Nanobody mutations against a Microbacteriaceae reactive intermediate/imine deaminase

Target, reactive intermediate/imine deaminase from Microbacteriaceae: MTMKPLFTAEAPAPGGAYSQAMLAGDYIFTAGQVGLNPQTGETPADFREEVRQALANLRSVLAEGGADLNDVVRTMCLLTDIGNFAVFNEEYAAAFGEHRPARSTFGIALAGGFTVEIEAIAYTGGR

Starting nanobody, numbered sequentially along the chain: QVQLQESGGGLVQAGGSLRLSCAASGSTSGIIAMGWYRQAPGKQRELVAAINDAGLKDYANSVKGRFTISRDNAANTVYLQMNSLKPEDTAVYYCNVQKRIYYLGYNAYWGQGTQVTVSS

Co-folded model of the target and the binder:
């Protein structure tokens, strides 16, 4: 089994001692992706747009490992205000389409003023 | 604040080489990624190459095998060695730096751009 850190400039660079994702065999384990725009350094003020940016960042990290959202088998979705779940779920459903990974959703404090964070495990072994 | 000083652009014949450099100064602690983007007239700005503080590199497919990004951490300087240049590489090249600020916030900084022109 090989392990390889993944890096793309199309997602926010790591803010600490971690990788954007680790490729391990047929699996990709992403760090939590937040709604930071990697080219501007800004986060959208609108929660829906912040979710879209977090999902775009997740797509970019997965693509570096040769995967897309259809390869995701599990997500962990972190919201600072669980009352935003309906809006979050609309954008999540739009991004994943008919694909339904296992999911946990939490109301929890997030660092850095972010209101959403999404991490994923992807599997590419059936390719 | 981070100030970026770009250099190395210019006019070169197809097949030639150029080396871009970008030195970061000012509040440079917390720089986690440095790189280069380019914008040709009438096109969107696109990633060329980036390197993080662990030395991992990301290249656009159009430049793989021809361009090499490297970083001198002591000098807070990123370099782009551009070999086998083609007319389609003609663009303004922008240095980009991502810097961690308080907690998980990030700032992105951009250079003013340096023109690269590749004549056929």
């Amino acid at each position: 089994m090989t392990m390889k850190p993944l890096f793309t400039a199309e997602a926010p660079a790591p803010g600490g001692a971690y990788s954007q994702a680790m490729l391990a065999g047929d699996y990709i384990f992403t760090a939590g992706q937040v709604g930071l725009n990697p080219q501007t350094g800004e986060t959208p003020a609108d929660f829906r747009e912040e979710v879209r940016q977090a999902l775009a960042n997740l797509r970019s990290v997965l693509a570096e490992g040769g995967a897309d959202l259809n390869d995701v088998v599990r997500t962990m979705c972190l919201l600072t205000d669980i009352g935003n779940f309906a809006v979050f779920n609309e954008e999540y459903a739009a991004a994943f389409g008919e694909h339904r990974p296992a999911r946990s959703t939490f109301g929890i404090a997030l660092a850095g003023g972010f209101t959403v964070e999404i991490e994923a495990i992807a599997y590419t072994g059936g390719r | 604040q981070v100030q970026l000083q770009e250099s190395g652009g210019g006019l070169v014949q197809a097949g030639g080489s150029l080396r871009l450099s970008c030195a970061a100064s000012g509040s440079t602690s917390g720089i986690i990624a440095m790189g280069w983007y380019r914008q040709a007239p009438g096109k969107q700005r696109e990633l060329v190459a980036a390197i993080n503080d662990a030395g991992l590199k990301d290249y656009a497919n159009s430049v793989k095998g021809r361009f090499t990004i490297s970083r001198d951490n002591a000098a807070n300087t990123v370099y782009l060695q551009m070999n086998s240049l083609k007319p389609e590489d003609t663009a303004v090249y922008y240095c980009n730096v991502q810097k961690r600020i308080y907690y998980l916030g990030y700032n992105a900084y951009w250079g003013q751009g340096t023109q690269v022109t590749v004549s056929s």

All structures and effects described here came from a structural model and are plausible predictions that no experiment has verified.

Trial 1. The binder received L56V in CDR2 and Y103W in CDR3. The starting sequence had no reliable placement on the target, so neither old residue had known contacts. The pair underperformed in silico, and the start remained the parent sequence. The mutant could not be placed reliably either, leaving no structural explanation and no way to divide the loss between the mutations.

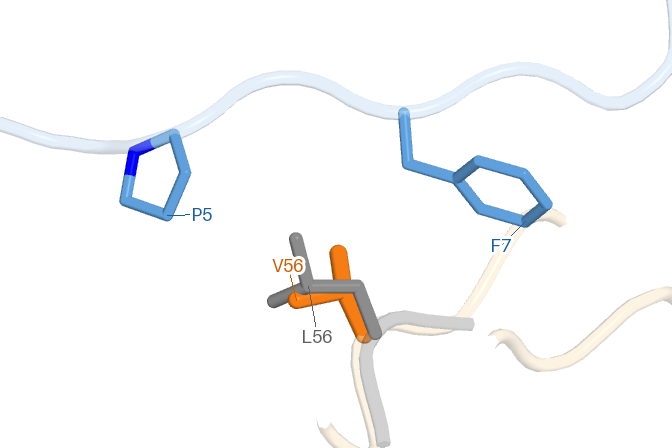
L56V near target P5 and F7, with the old side chain in gray, the new one in orange and target residues in blue. These views use one predicted model apiece and draw its polar contacts as dashes; some don't hold up in repeat predictions, and the text doesn't count them.

Trial 2. Binder L56, still without assignable contacts, was mutated alone as L56I. This was predicted to be harmful and was dropped. The binding mode remained uncertain. Valine and isoleucine both branch next to the backbone, so the position may have preferred leucine's shape, but no contacts supported that guess.

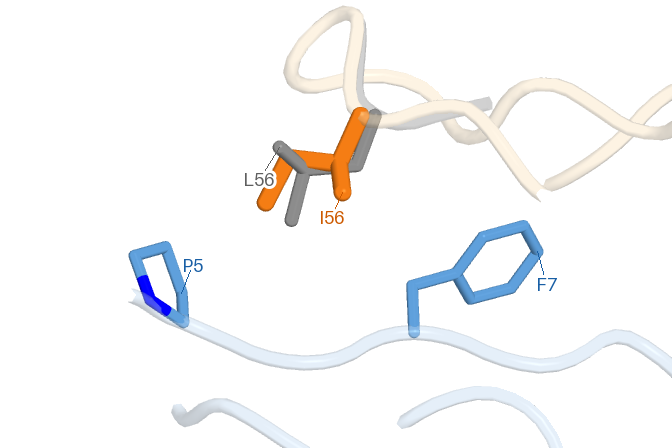
L56I with target P5 and F7.

Trial 3. L104R put a long, positively charged side chain into the binder's CDR3, replacing a leucine whose contacts were unknown. The mutant outperformed the start in silico and became the parent sequence. The complex now had a credible arrangement, in which R104 formed a salt bridge with target E117. A site beside an acidic residue probably suited arginine better than leucine, although removing the leucine could have mattered as much as adding the charge.

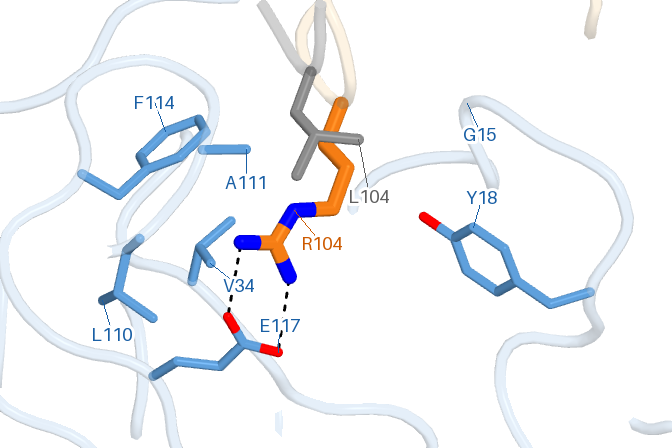
L104R with target G15, Y18, V34, L110, A111, F114 and E117.

Trial 4. Q98K changed a binder CDR3 glutamine that hydrogen-bonded to the backbone of target P38. It was predicted to strengthen binding greatly and was carried forward. K98 gave up that hydrogen bond and only grazed target A13 and P38, so the gains lay elsewhere. Binder I32 settled against target G15, binder R104 hydrogen-bonded to the backbone of target A111, and binder Y106 met target A13, while binder L47 lost contact with target E10. The lysine may have let CDR1 and CDR3 seat better, since its own contacts did not explain so large an effect.

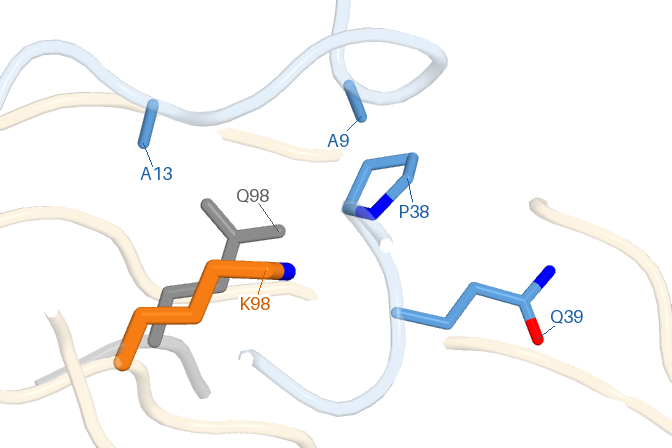
Q98K with target A9, A13, P38 and Q39.

Trial 5. A108V enlarged a binder CDR3 alanine that rested against target T40. The mutation was predicted to be harmless but brought no gain, and the parent sequence was kept. V108 lay against the same threonine. There was apparently room for a slightly larger nonpolar group, but nothing new for it to reach.

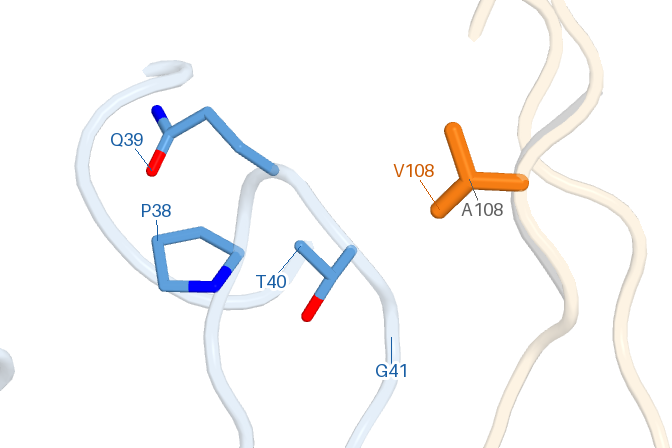
A108V with target P38, Q39, T40 and G41.

Trial 6. D58N in the binder's CDR2 was combined with N96I in CDR3. D58 lay against target F7 and T8, hydrogen-bonded to T8 and the backbone of A9, and sat near the like charge of target E64. Binder N96 only brushed target Q39. Together the mutations were predicted to impair binding severely, and they were discarded. The nanobody no longer had a dependable position on the target. Either the lost charge at 58 or the branched, nonpolar residue at 96 could have been responsible, and this trial could not separate them.

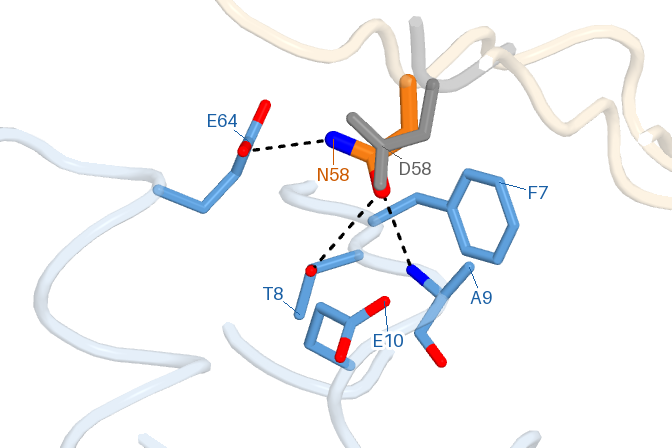
D58N with target F7, T8, A9, E10 and E64.

Trial 7. K57L replaced a binder CDR2 lysine that made only slight contact with target F7. The mutant performed about as well as the parent sequence in silico and was not adopted. L57 made the same marginal contact. The side chain probably lay too far toward the edge of the interface for its charge or hydrophobicity to matter.

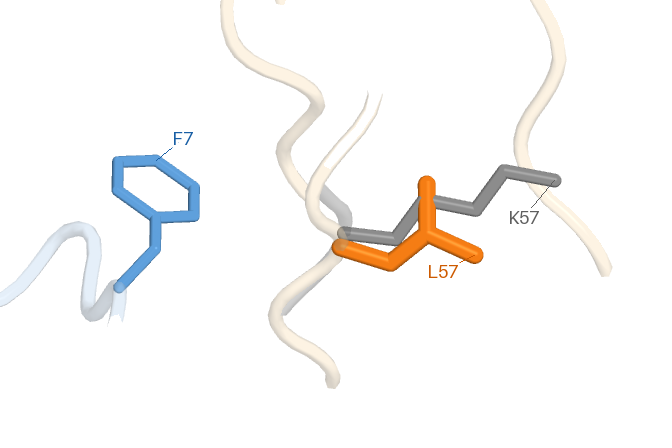
K57L with target F7.

Trial 8. A50F put an aromatic ring in place of a binder CDR2 alanine that sat against target F7. Binding was predicted to weaken, so the alanine stayed. F50 touched both F7 and A9 of the target, binder L47 regained target E10, and binder K98 hydrogen-bonded to the backbone of target P38. These added contacts did not account for the loss. The ring may have crowded a spot that a methyl group already filled adequately.

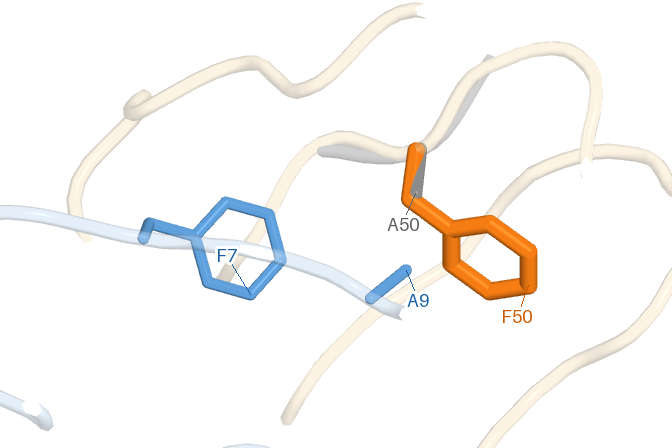
A50F with target F7 and A9.

Trial 9. In the binder's CDR1, A33V added bulk to an alanine that lightly touched target A13. The mutant underperformed by a wide margin in silico and was set aside. V33 leaned against target F7, while binder I32 lost target G15 and binder A108 lost target T40. Losses in both CDR1 and CDR3 suggested that the branched side chain had shifted how the whole nanobody sat.

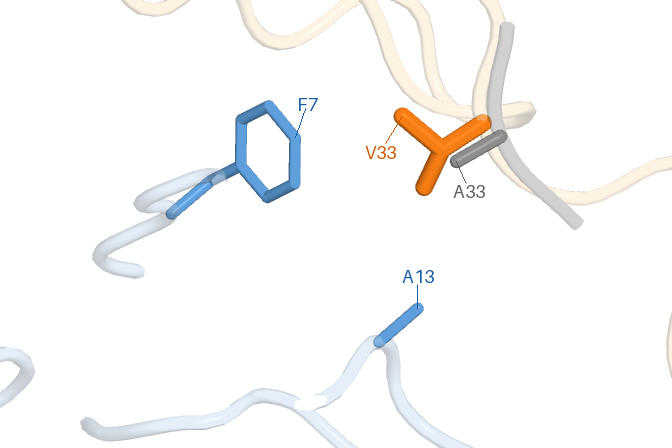
A33V with target F7 and A13.

Trial 10. The binder received M34S in CDR1 and G105R in CDR3. M34 had no persistent contact with the target, and G105 only grazed target L36. The pair was predicted to improve binding, and both mutations entered the parent sequence. R105 hydrogen-bonded to target T43 and the backbone of G112 and lay against F114, and binder L47 recovered its contact with target E10. S34 still made no lasting target contact. Arginine plausibly suited this site because its long stem could cover an aromatic ring while its tip donated hydrogen bonds. Neither mutation was tested alone, however, and S34 could have contributed indirectly.

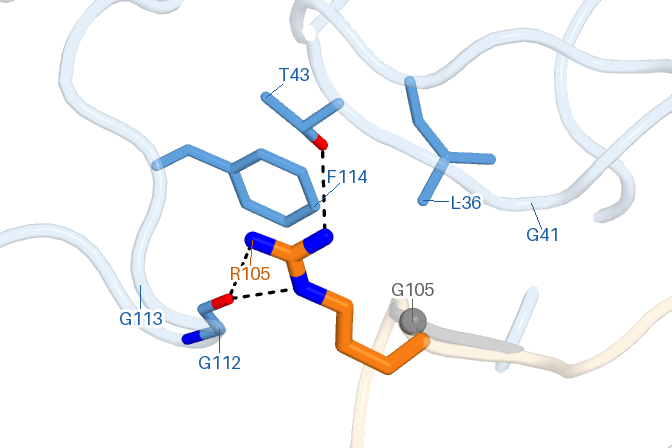
G105R with target L36, G41, T43, G112, G113 and F114.

Trial 11. R104I and Y106P were made together in the binder's CDR3. R104 hydrogen-bonded to the backbone of target A111, rested on F114 and formed the salt bridge with E117. Y106 nestled among target P12, A13, L36, P38 and G41 and hydrogen-bonded to the backbone of P38. The combination was predicted to be very harmful and was not kept. No trustworthy arrangement of the complex remained. Isoleucine could not make arginine's polar contacts, and proline both removed a broadly engaged ring and restricted the loop backbone, so either might have dislodged CDR3.

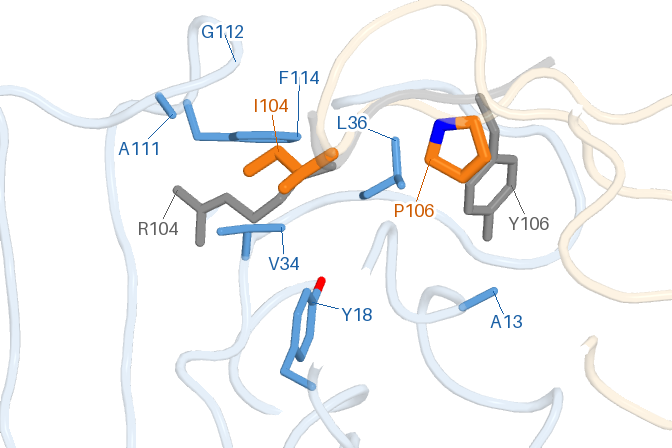
R104I and Y106P with target A13, Y18, V34, L36, A111, G112 and F114.

Trial 12. D58N was made on its own. Binder D58 still lay against target F7 and T8 and hydrogen-bonded to T8 and the backbone of A9, close to the negative charge of E64. Predicted binding was essentially unchanged, and the parent sequence retained D58. N58 preserved those contacts and turned the likely repulsion from target E64 into a hydrogen bond, without a net benefit. Hydrogen bonding therefore seemed to matter more here than charge. The result also pointed to N96I as the likelier cause of the loss in trial 6, although the parent sequence had changed since then.

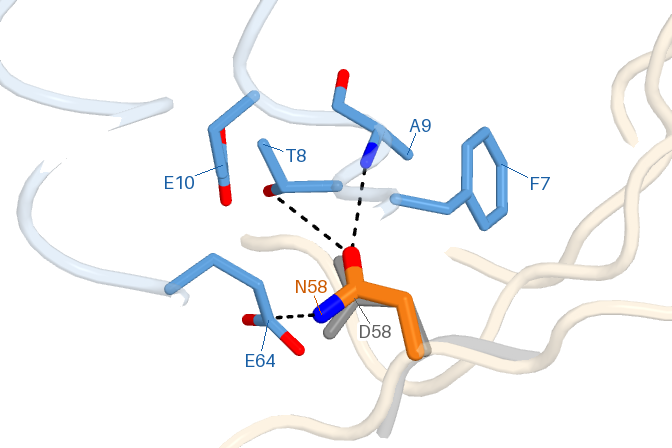
D58N with target F7, T8, A9, E10 and E64.

Trial 13. A108H introduced an imidazole ring where the binder's alanine rested against target T40. It was predicted to weaken binding sharply and was dropped. H108 contacted target Q39 as well as T40, but binder Y37 lost Q39. Binder Y106 lost its contact with target P12 and its hydrogen bond to the P38 backbone, gaining one to the backbone of target A13. Unlike the tolerated valine, histidine was probably large enough to displace its neighbors from this target loop.

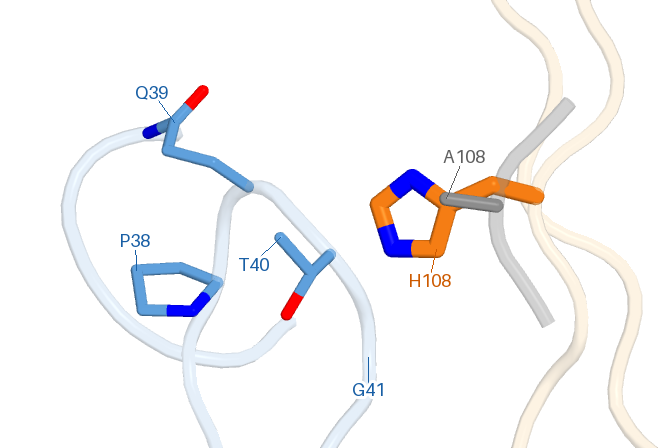
A108H with target P38, Q39, T40 and G41.

Trial 14. K57L was paired with R104G. Binder K57 skimmed target F7, while binder R104 engaged the target's A111 backbone, F114 and E117. In silico the mutant neither outperformed nor underperformed the parent sequence, which was kept. L57 again skimmed F7, G104 only brushed target L36 and F114, and binder L47 lost target E10. Since K57L had been neutral alone, the arginine and its salt bridge appeared dispensable at this stage, perhaps because binder R105 now held the same region. That made Y106P the stronger suspect in trial 11, though a branched hydrophobic residue at 104 might have done harm that glycine did not.

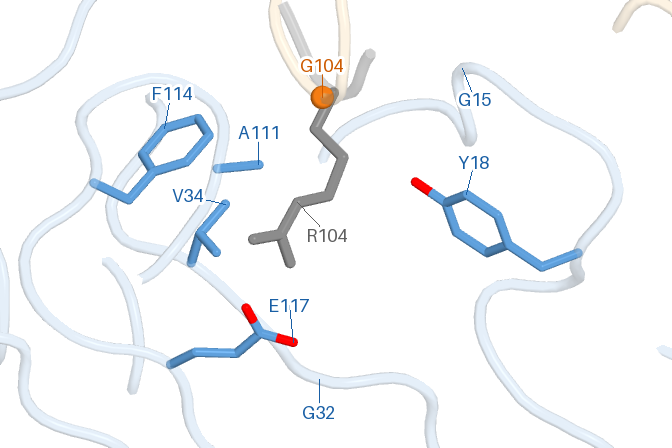
R104G with target G15, Y18, G32, V34, A111, F114 and E117.

Trial 15. I32F replaced a binder CDR1 isoleucine that lay against target A13. The mutation was predicted to impair binding and was not carried forward. F32 spread across target A13, P14 and G15, and binder R100 gained a hydrogen bond to the G15 backbone. Binder Y106, however, lost its packing against target A13 and P38. The larger ring seemed to gain its contacts at the expense of a more valuable tyrosine.

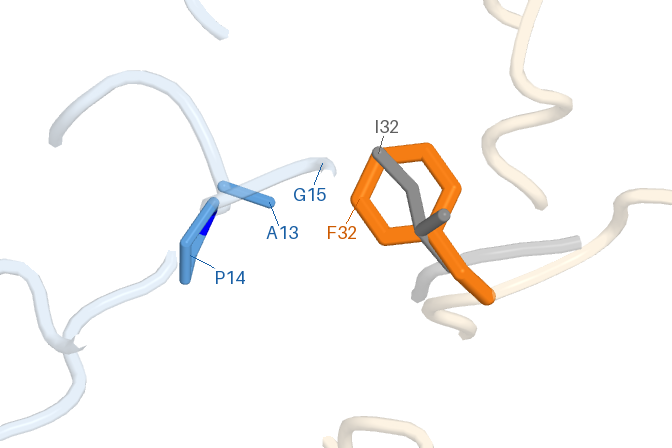
I32F with target A13, P14 and G15.

Trial 16. I32L exchanged the same binder isoleucine, next to target A13, for its isomer. The change was predicted to be harmless, with no advantage, so I32 remained. L32 rested on target G15 instead of A13, and binder L47 lost target E10. An aliphatic side chain of this size apparently could fit along the target loop in more than one way.

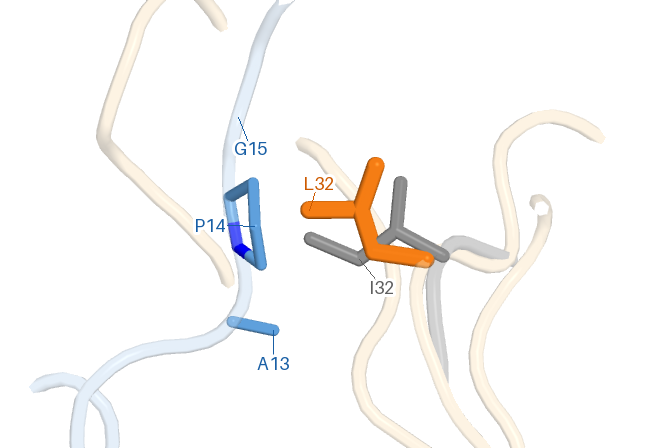
I32L with target A13, P14 and G15.

Trial 17. I32E placed a negative charge where the binder's isoleucine met target A13. This mutant underperformed in silico, leaving the parent sequence unchanged. E32 made only glancing contact with target A13, P14 and G15. These residues offered no positive charge to a carboxylate, so the mutation probably gave up nonpolar packing for nothing in return.

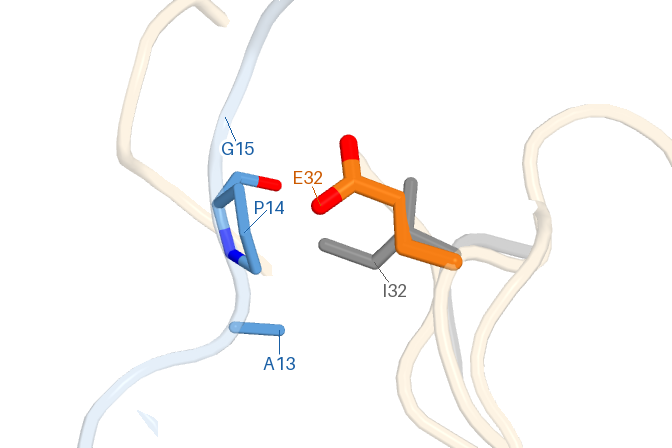
I32E with target A13, P14 and G15.

The best design carried M34S, Q98K, L104R and G105R. It far outperformed the start in silico and had a confidently predicted interface.

Final nanobody: QVQLQESGGGLVQAGGSLRLSCAASGSTSGIIASGWYRQAPGKQRELVAAINDAGLKDYANSVKGRFTISRDNAANTVYLQMNSLKPEDTAVYYCNVKKRIYYRRYNAYWGQGTQVTVSS

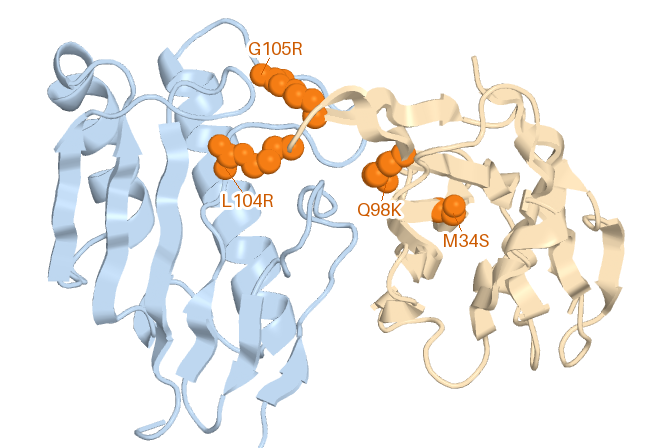
The final complex, with the target in pale blue, the binder in pale orange and side chains that differ from the start as orange spheres.

Against this target, the predictions favored an interface led by CDR3. Binder Y106 supplied a broad aromatic contact among target P12, A13, L36, P38 and G41, and both A108H and I32F disturbed it while weakening predicted binding. Binder R105, gained together with S34, offered a long hydrogen-bond donor to target T43 and G112 while covering F114. Arginine was preferred to leucine at binder position 104, near target E117, although glycine later served about as well. Lysine at binder position 98 gave the largest single-mutation gain despite little direct contact. Binder R100 and Y103 covered target G15, G16, Y18 and A111, though neither was tested alone.

A second patch centered on target F7, which was surrounded by binder A50, N52, L56 and D58, with framework L47 nearby on target A9 and E10. Here the predictions favored a small residue at binder position 50, leucine at 56 and a short hydrogen-bonding side chain, aspartate or asparagine, at 58. Position 57 accepted either lysine or leucine. Elsewhere on the binder they favored isoleucine or leucine at 32, alanine at 33, and alanine or valine at 108. They argued against rings at 32, 50 and 108, an acid at 32, valine at 33 and, less certainly, isoleucine at 96 and proline at 106. Larger side chains that added contacts of their own often impaired predicted binding, in several cases while displacing contacts already in place.